Student: What is the target, and where does the binder sit on it?

Tutor: It is a DUF4291 domain-containing protein. The site is largely helical, with adjoining strands and loops, and mixes leucines and aromatic residues with polar and charged ones. All structures and binding effects here are computed predictions, so experiments might show otherwise.

Student: The target sequence is: MKEQTIRAVYDDDTIIVYQAFNKNIAESAVNNQTFISPPFKKERMTWIKPSFLWMMYRSGWATKENQENILAIKIKRSGFEWAIKNSCLSHFDDSIHVSHDDWRERLQKSPVRIQWDPEKDIFLNPLNYRSIQIGLSGIAVEQYITDWIISIDNITEYCKQIHQLISENKINQATLLLPDEKEYY

The starting binder, a nanobody, is: QVQLVESGGGLVQPGGSLRLSCAASGFTGSILAMGWYRQAPGKQRELVARFRRYGGPKYADSVKGRFTISGDNAKNTVYLQMNSLKPEDTAVYYCNALIRESPDSLSVGEYWGQGTQVTVSS

How do they meet?

Tutor: Numbering is sequential along each chain, with no antibody scheme. In the binder's CDR1, Leu32 rests against target Gln161 and Leu177. In CDR2, Arg50, Arg52 and Lys58 form salt bridges with target Asp180, while Tyr54 lies against target Ile155 and Tyr158. In CDR3, Leu98, Leu106 and Val108 touch the target's helices, and Glu110 hydrogen-bonds to target Gln173.

Student: Should I expect the binder change L32F to leave binding intact, or alter it?

Tutor: Expect it to make binding far worse. Leu32 fits against target Gln161 and Leu177, but with phenylalanine the binder cannot be placed reliably. The ring may be too bulky, though there are no dependable contacts to confirm that.

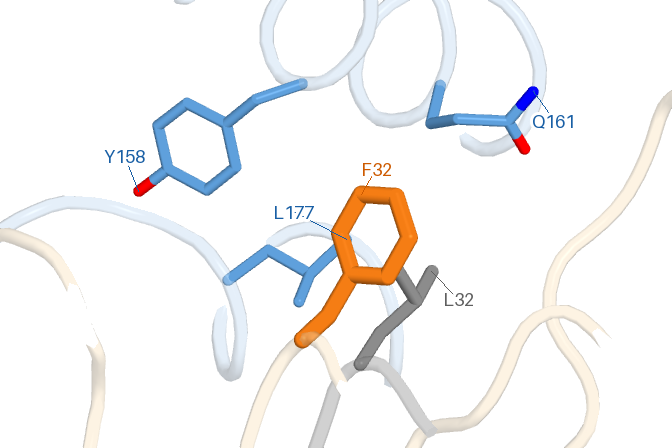
The binder change L32F, with the old side chain in gray, the new one in orange, and target Tyr158, Gln161 and Leu177 in blue. Only one of the repeated predictions is pictured each time, with dashes for its possible hydrogen bonds; the text goes by what most predictions agree on, which may be fewer bonds.

Student: Does L32V disrupt the binder's association with the target?

Tutor: Yes, predicted association weakens. Valine still touches target Gln161 and Leu177, so the contacts alone don't explain it. Being shorter, it may fill the space less well.

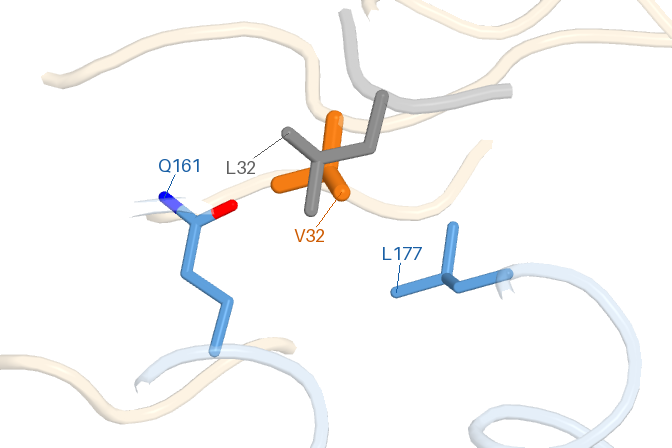
L32V beside target Gln161 and Leu177.

Student: Does binding survive V108I intact?

Tutor: No, it is predicted to weaken greatly. Binder Val108 leans on target Leu165, whereas the mutant yields no trustworthy arrangement. Room for an extra carbon may be lacking, but that is a guess.

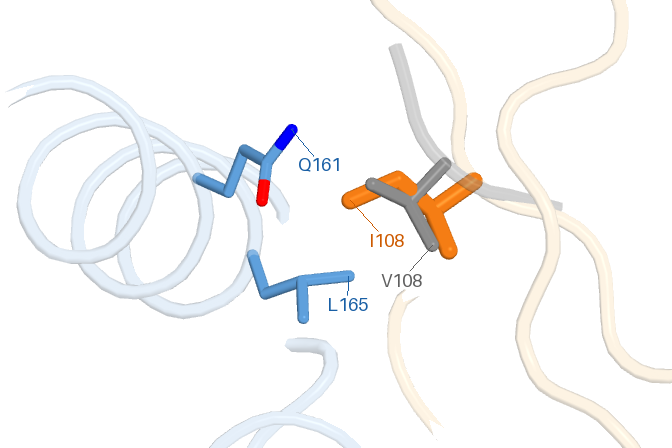
V108I with target Gln161 and Leu165.

Student: Is this a worse binder after V108Q than the running best, still the starting design?

Tutor: Yes, it is predicted to bind worse. Again the binder's placement is uncertain. A longer, polar side chain plausibly suits target Leu165 less than valine does.

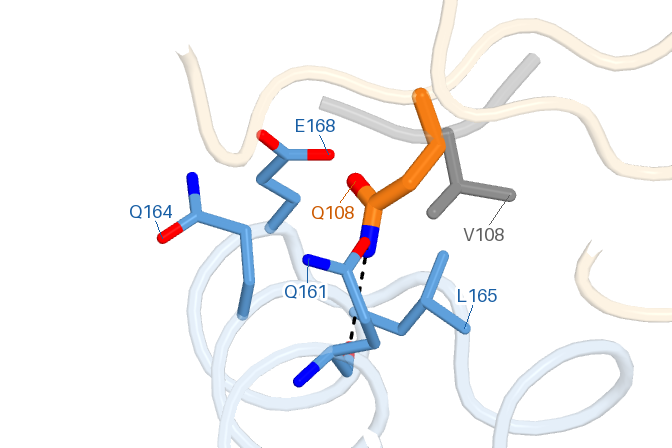
V108Q with target Gln161, Gln164, Leu165 and Glu168.

Student: Up, down, or flat: how does the R52I mutant affect binding?

Tutor: Up, in the predictions. Binder Arg52 pairs with target Asp180 and hydrogen-bonds to the backbone of target Leu178. Isoleucine instead settles against target Leu177. Binder Leu32 also gains contact with target Tyr158, while binder Arg50 loses its bridge to Asp180. Nonpolar packing may be worth more here than charge pairs, which must compete with water. R52I enters the running best.

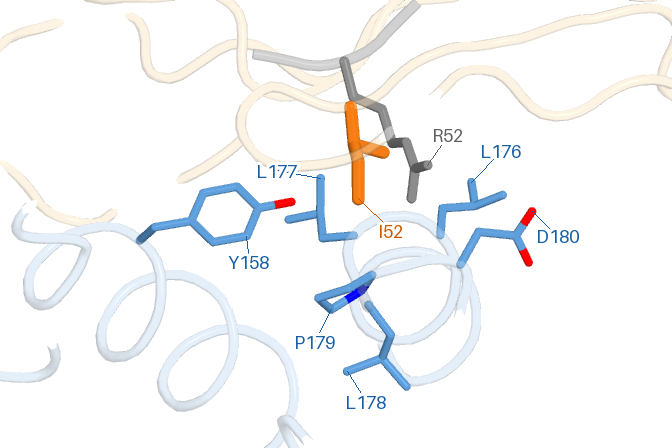
R52I with target Tyr158, Leu177, Leu178 and Asp180.

Student: Should I expect I52M to leave binding intact, or shift it?

Tutor: Shift it for the worse, by prediction. Methionine keeps the contact with target Leu177, and binder Glu110 gains one with target Gln173, but binder Leu32 parts from target Tyr158. A flexible chain may hold this region less firmly than isoleucine.

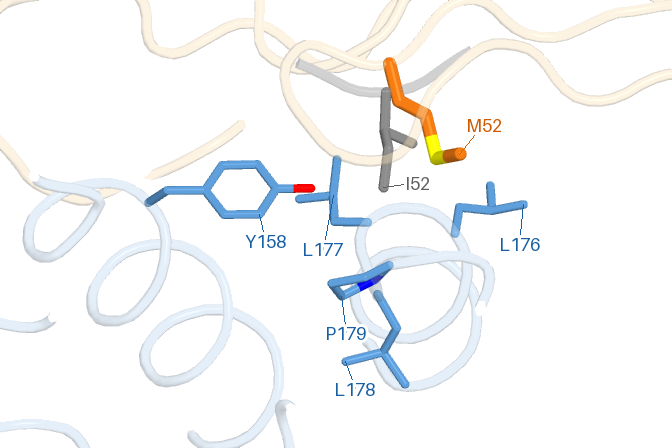
I52M among target Tyr158, Leu176, Leu177 and Pro179.

Student: Does I52L disrupt the association?

Tutor: Yes, the modelled association is weaker. Leucine meets target Leu177 just as isoleucine does, so the contacts offer no reason. Together with methionine, it suggests that shape matters, perhaps isoleucine's branch next to the backbone. The binder keeps Ile52.

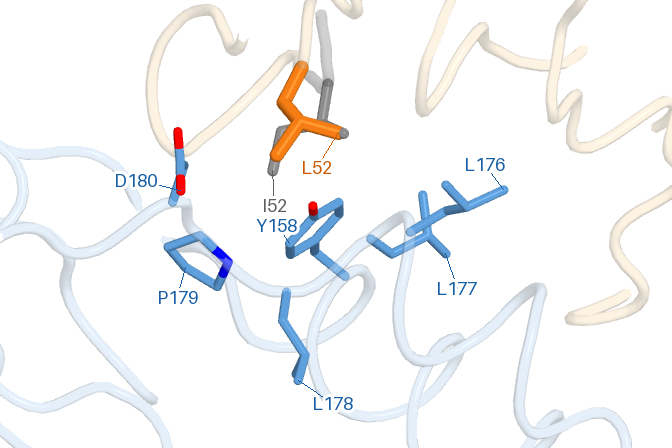
I52L with target Tyr158 and the stretch from Leu176 to Asp180.

Student: Does binding survive G55W intact?

Tutor: Yes, and predicted binding improves greatly. Gly55, in the binder's CDR2, has no lasting contact with the target. Tryptophan reaches target Ile16, Tyr18, Phe52, Tyr158 and Pro179, and forms hydrogen bonds with Tyr158 and the backbone of target Leu177. Its broad ring appears to cover a hydrophobic patch that glycine leaves unused. The running best now carries R52I and G55W.

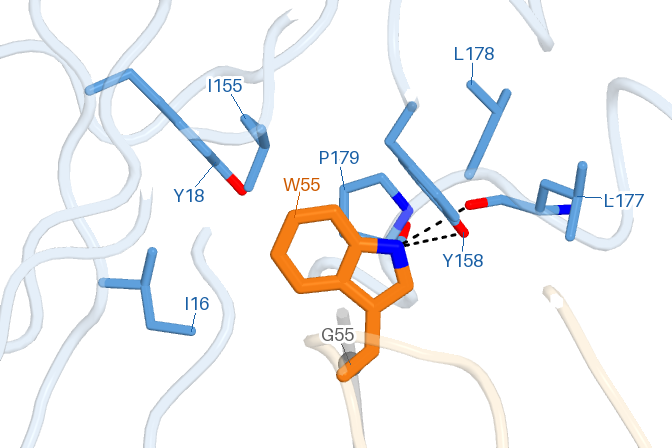
G55W with target Ile16, Tyr18, Tyr158, Leu177 and Pro179.

Student: Is the binder worse after L106Y than the running best?

Tutor: No, it is predicted to bind about the same. Binder Leu106 lies along target Lys160 and Gln164. Tyrosine keeps those, adds target Glu157 and Gln161, and hydrogen-bonds to Glu157. The cost of taking polar groups out of water may cancel the gain. Leucine stays.

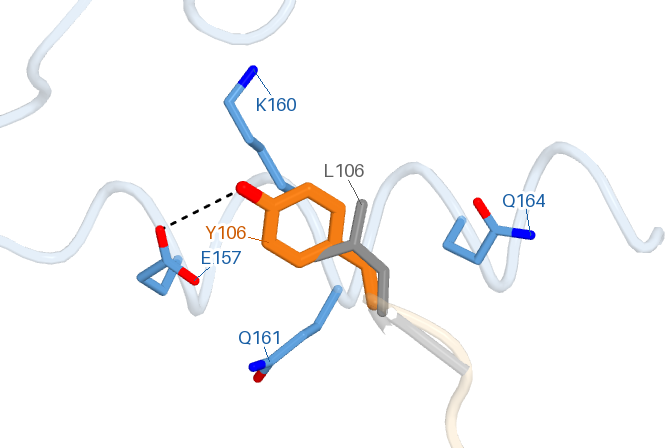
L106Y with target Glu157, Lys160, Gln161 and Gln164.

Student: Up, down, or flat for L98F?

Tutor: Down, as computed. Both leucine and phenylalanine contact target Gln173, Leu176 and Leu177. In the mutant, however, binder Ile52 loses target Leu177, and binder Trp55 loses its hydrogen bond to target Tyr158. The larger ring seems to unsettle other residues sharing that surface.

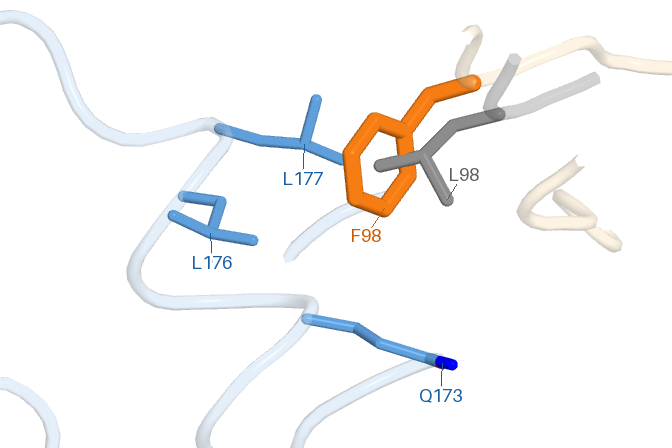
L98F beside target Gln173, Leu176 and Leu177.

Student: With R52I and G55W in place, should I expect L32F to leave binding intact?

Tutor: No, expect it to make binding much worse. Binder Leu32 now touches target Tyr158, Gln161 and Leu177, and phenylalanine gives up Leu177. Binder Ile52 loses Leu177 too, and binder Leu106 leaves target Lys160. New contacts appear, from binder Ser107 to target Gln164 and Glu168 and from binder Val108's backbone to target Gln161, but evidently don't compensate. The ring probably pushes the binder out of its close fit.

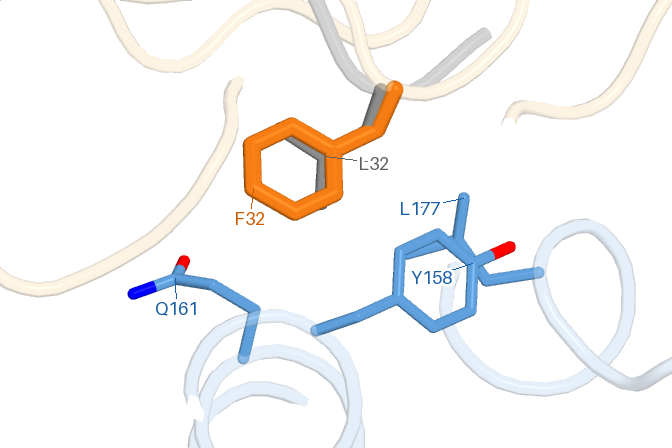
L32F with target Tyr158, Gln161 and Leu177.

Student: Does R50S disrupt the association?

Tutor: No, association is predicted to improve. Binder Arg50, already without its salt bridge, rests on target Leu176, which serine only grazes. Binder Leu98 also loses Leu176, and binder Leu106 trades target Gln164 for Gln161. These contacts don't account for the gain; perhaps it helps to remove a bulky, unpaired charge. R50S joins the running best.

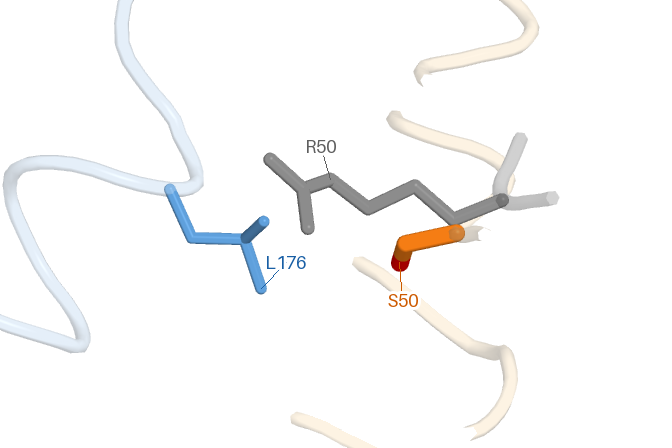
R50S beside target Leu176.

Student: Does binding survive R100G intact?

Tutor: Yes, predicted binding is essentially intact. Arg100, in the binder's CDR3, forms a salt bridge with target Glu157, while glycine merely brushes target Gln161. That bridge apparently adds little overall. With no improvement, arginine stays.

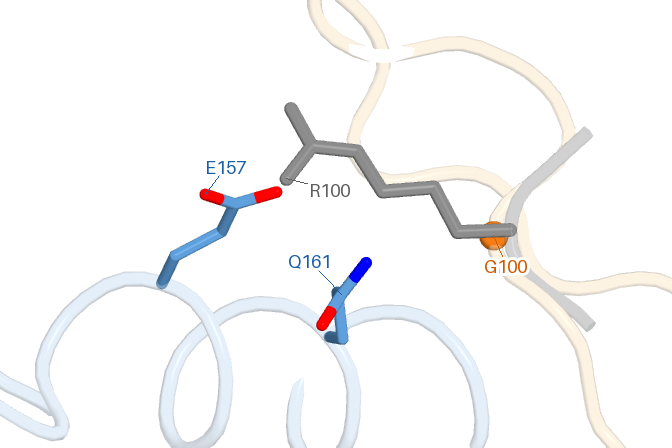
R100G with target Glu157 and Gln161.

Student: Is the W55F mutant a worse binder than the running best?

Tutor: No, its computed binding is about the same. Phenylalanine retains target Ile16, Tyr18, Tyr158 and Pro179 but lacks tryptophan's hydrogen bonds. That suggests aromatic packing is the main benefit, although there may be compensation: binder Leu47 now touches target Leu176, and binder Lys58 hydrogen-bonds to the backbone of target Thr175 and Leu176. Tryptophan is kept.

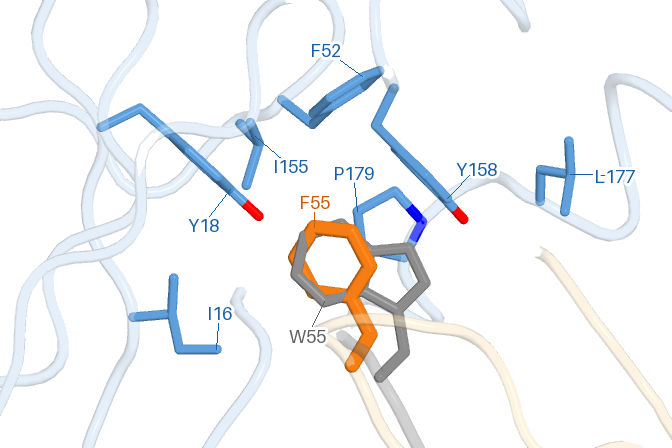
W55F with target Ile16, Tyr18, Tyr158 and Pro179.

Student: Up, down, or flat: what does V108D do to binding?

Tutor: Down, in the predictions. In the running best, binder Val108 sits against target Gln161. Aspartate makes only glancing contact with target Gln161, Leu165 and Lys170, and binder Leu106 loses Gln161. A charge near leucine, with no firm partner, is probably a poor exchange for valine's packing.

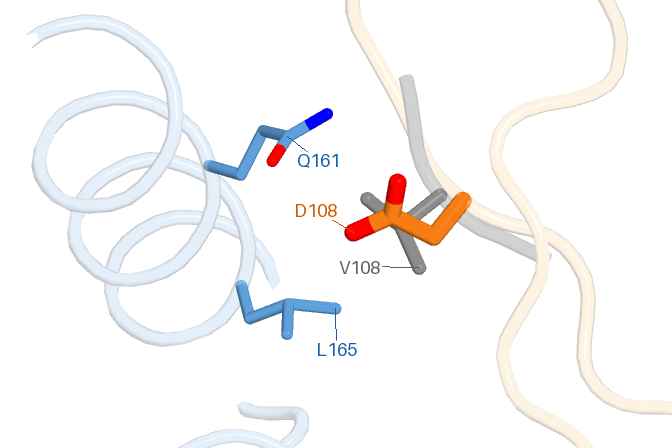
V108D with target Gln161 and Leu165.

Student: Which design comes out best overall?

Tutor: The one carrying R50S, R52I and G55W. It is predicted to bind far better than the starting design, and its interface is modelled with confidence. Its sequence is: QVQLVESGGGLVQPGGSLRLSCAASGFTGSILAMGWYRQAPGKQRELVASFIRYWGPKYADSVKGRFTISGDNAKNTVYLQMNSLKPEDTAVYYCNALIRESPDSLSVGEYWGQGTQVTVSS

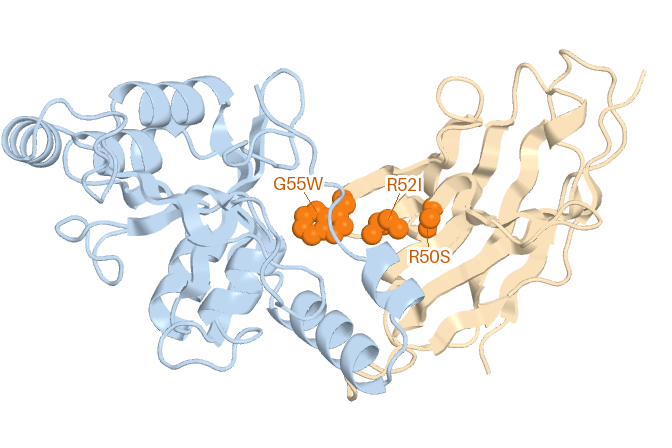
The whole final complex, with the target in pale blue, the binder in pale orange, and the side chains from R50S, R52I and G55W as orange spheres.

Student: So what does this target want from a binder?

Tutor: The predictions favor closely fitted nonpolar side chains around target Tyr158 and Leu177. The largest gain comes from an aromatic ring at binder position 55, reaching target Ile16, Tyr18, Tyr158 and Pro179, where tryptophan and phenylalanine do about equally well. Among the binder residues tried, they favor isoleucine at 52, leucine at 32 and 98, valine at 108, and serine over arginine at 50 once the salt bridge there is gone. Binder Tyr54 and Glu110 also line the interface, but no change tests them.

Binder positions 100 and 106 look more tolerant, since losing a salt bridge at the first or adding a hydrogen bond at the second leaves predicted binding about level. The predictions argue against phenylalanine at 32 or 98, valine at 32, methionine or leucine at 52, and isoleucine, glutamine or aspartate at 108. Even similar hydrophobic residues are not interchangeable at these positions, so match the shape as well as the chemistry.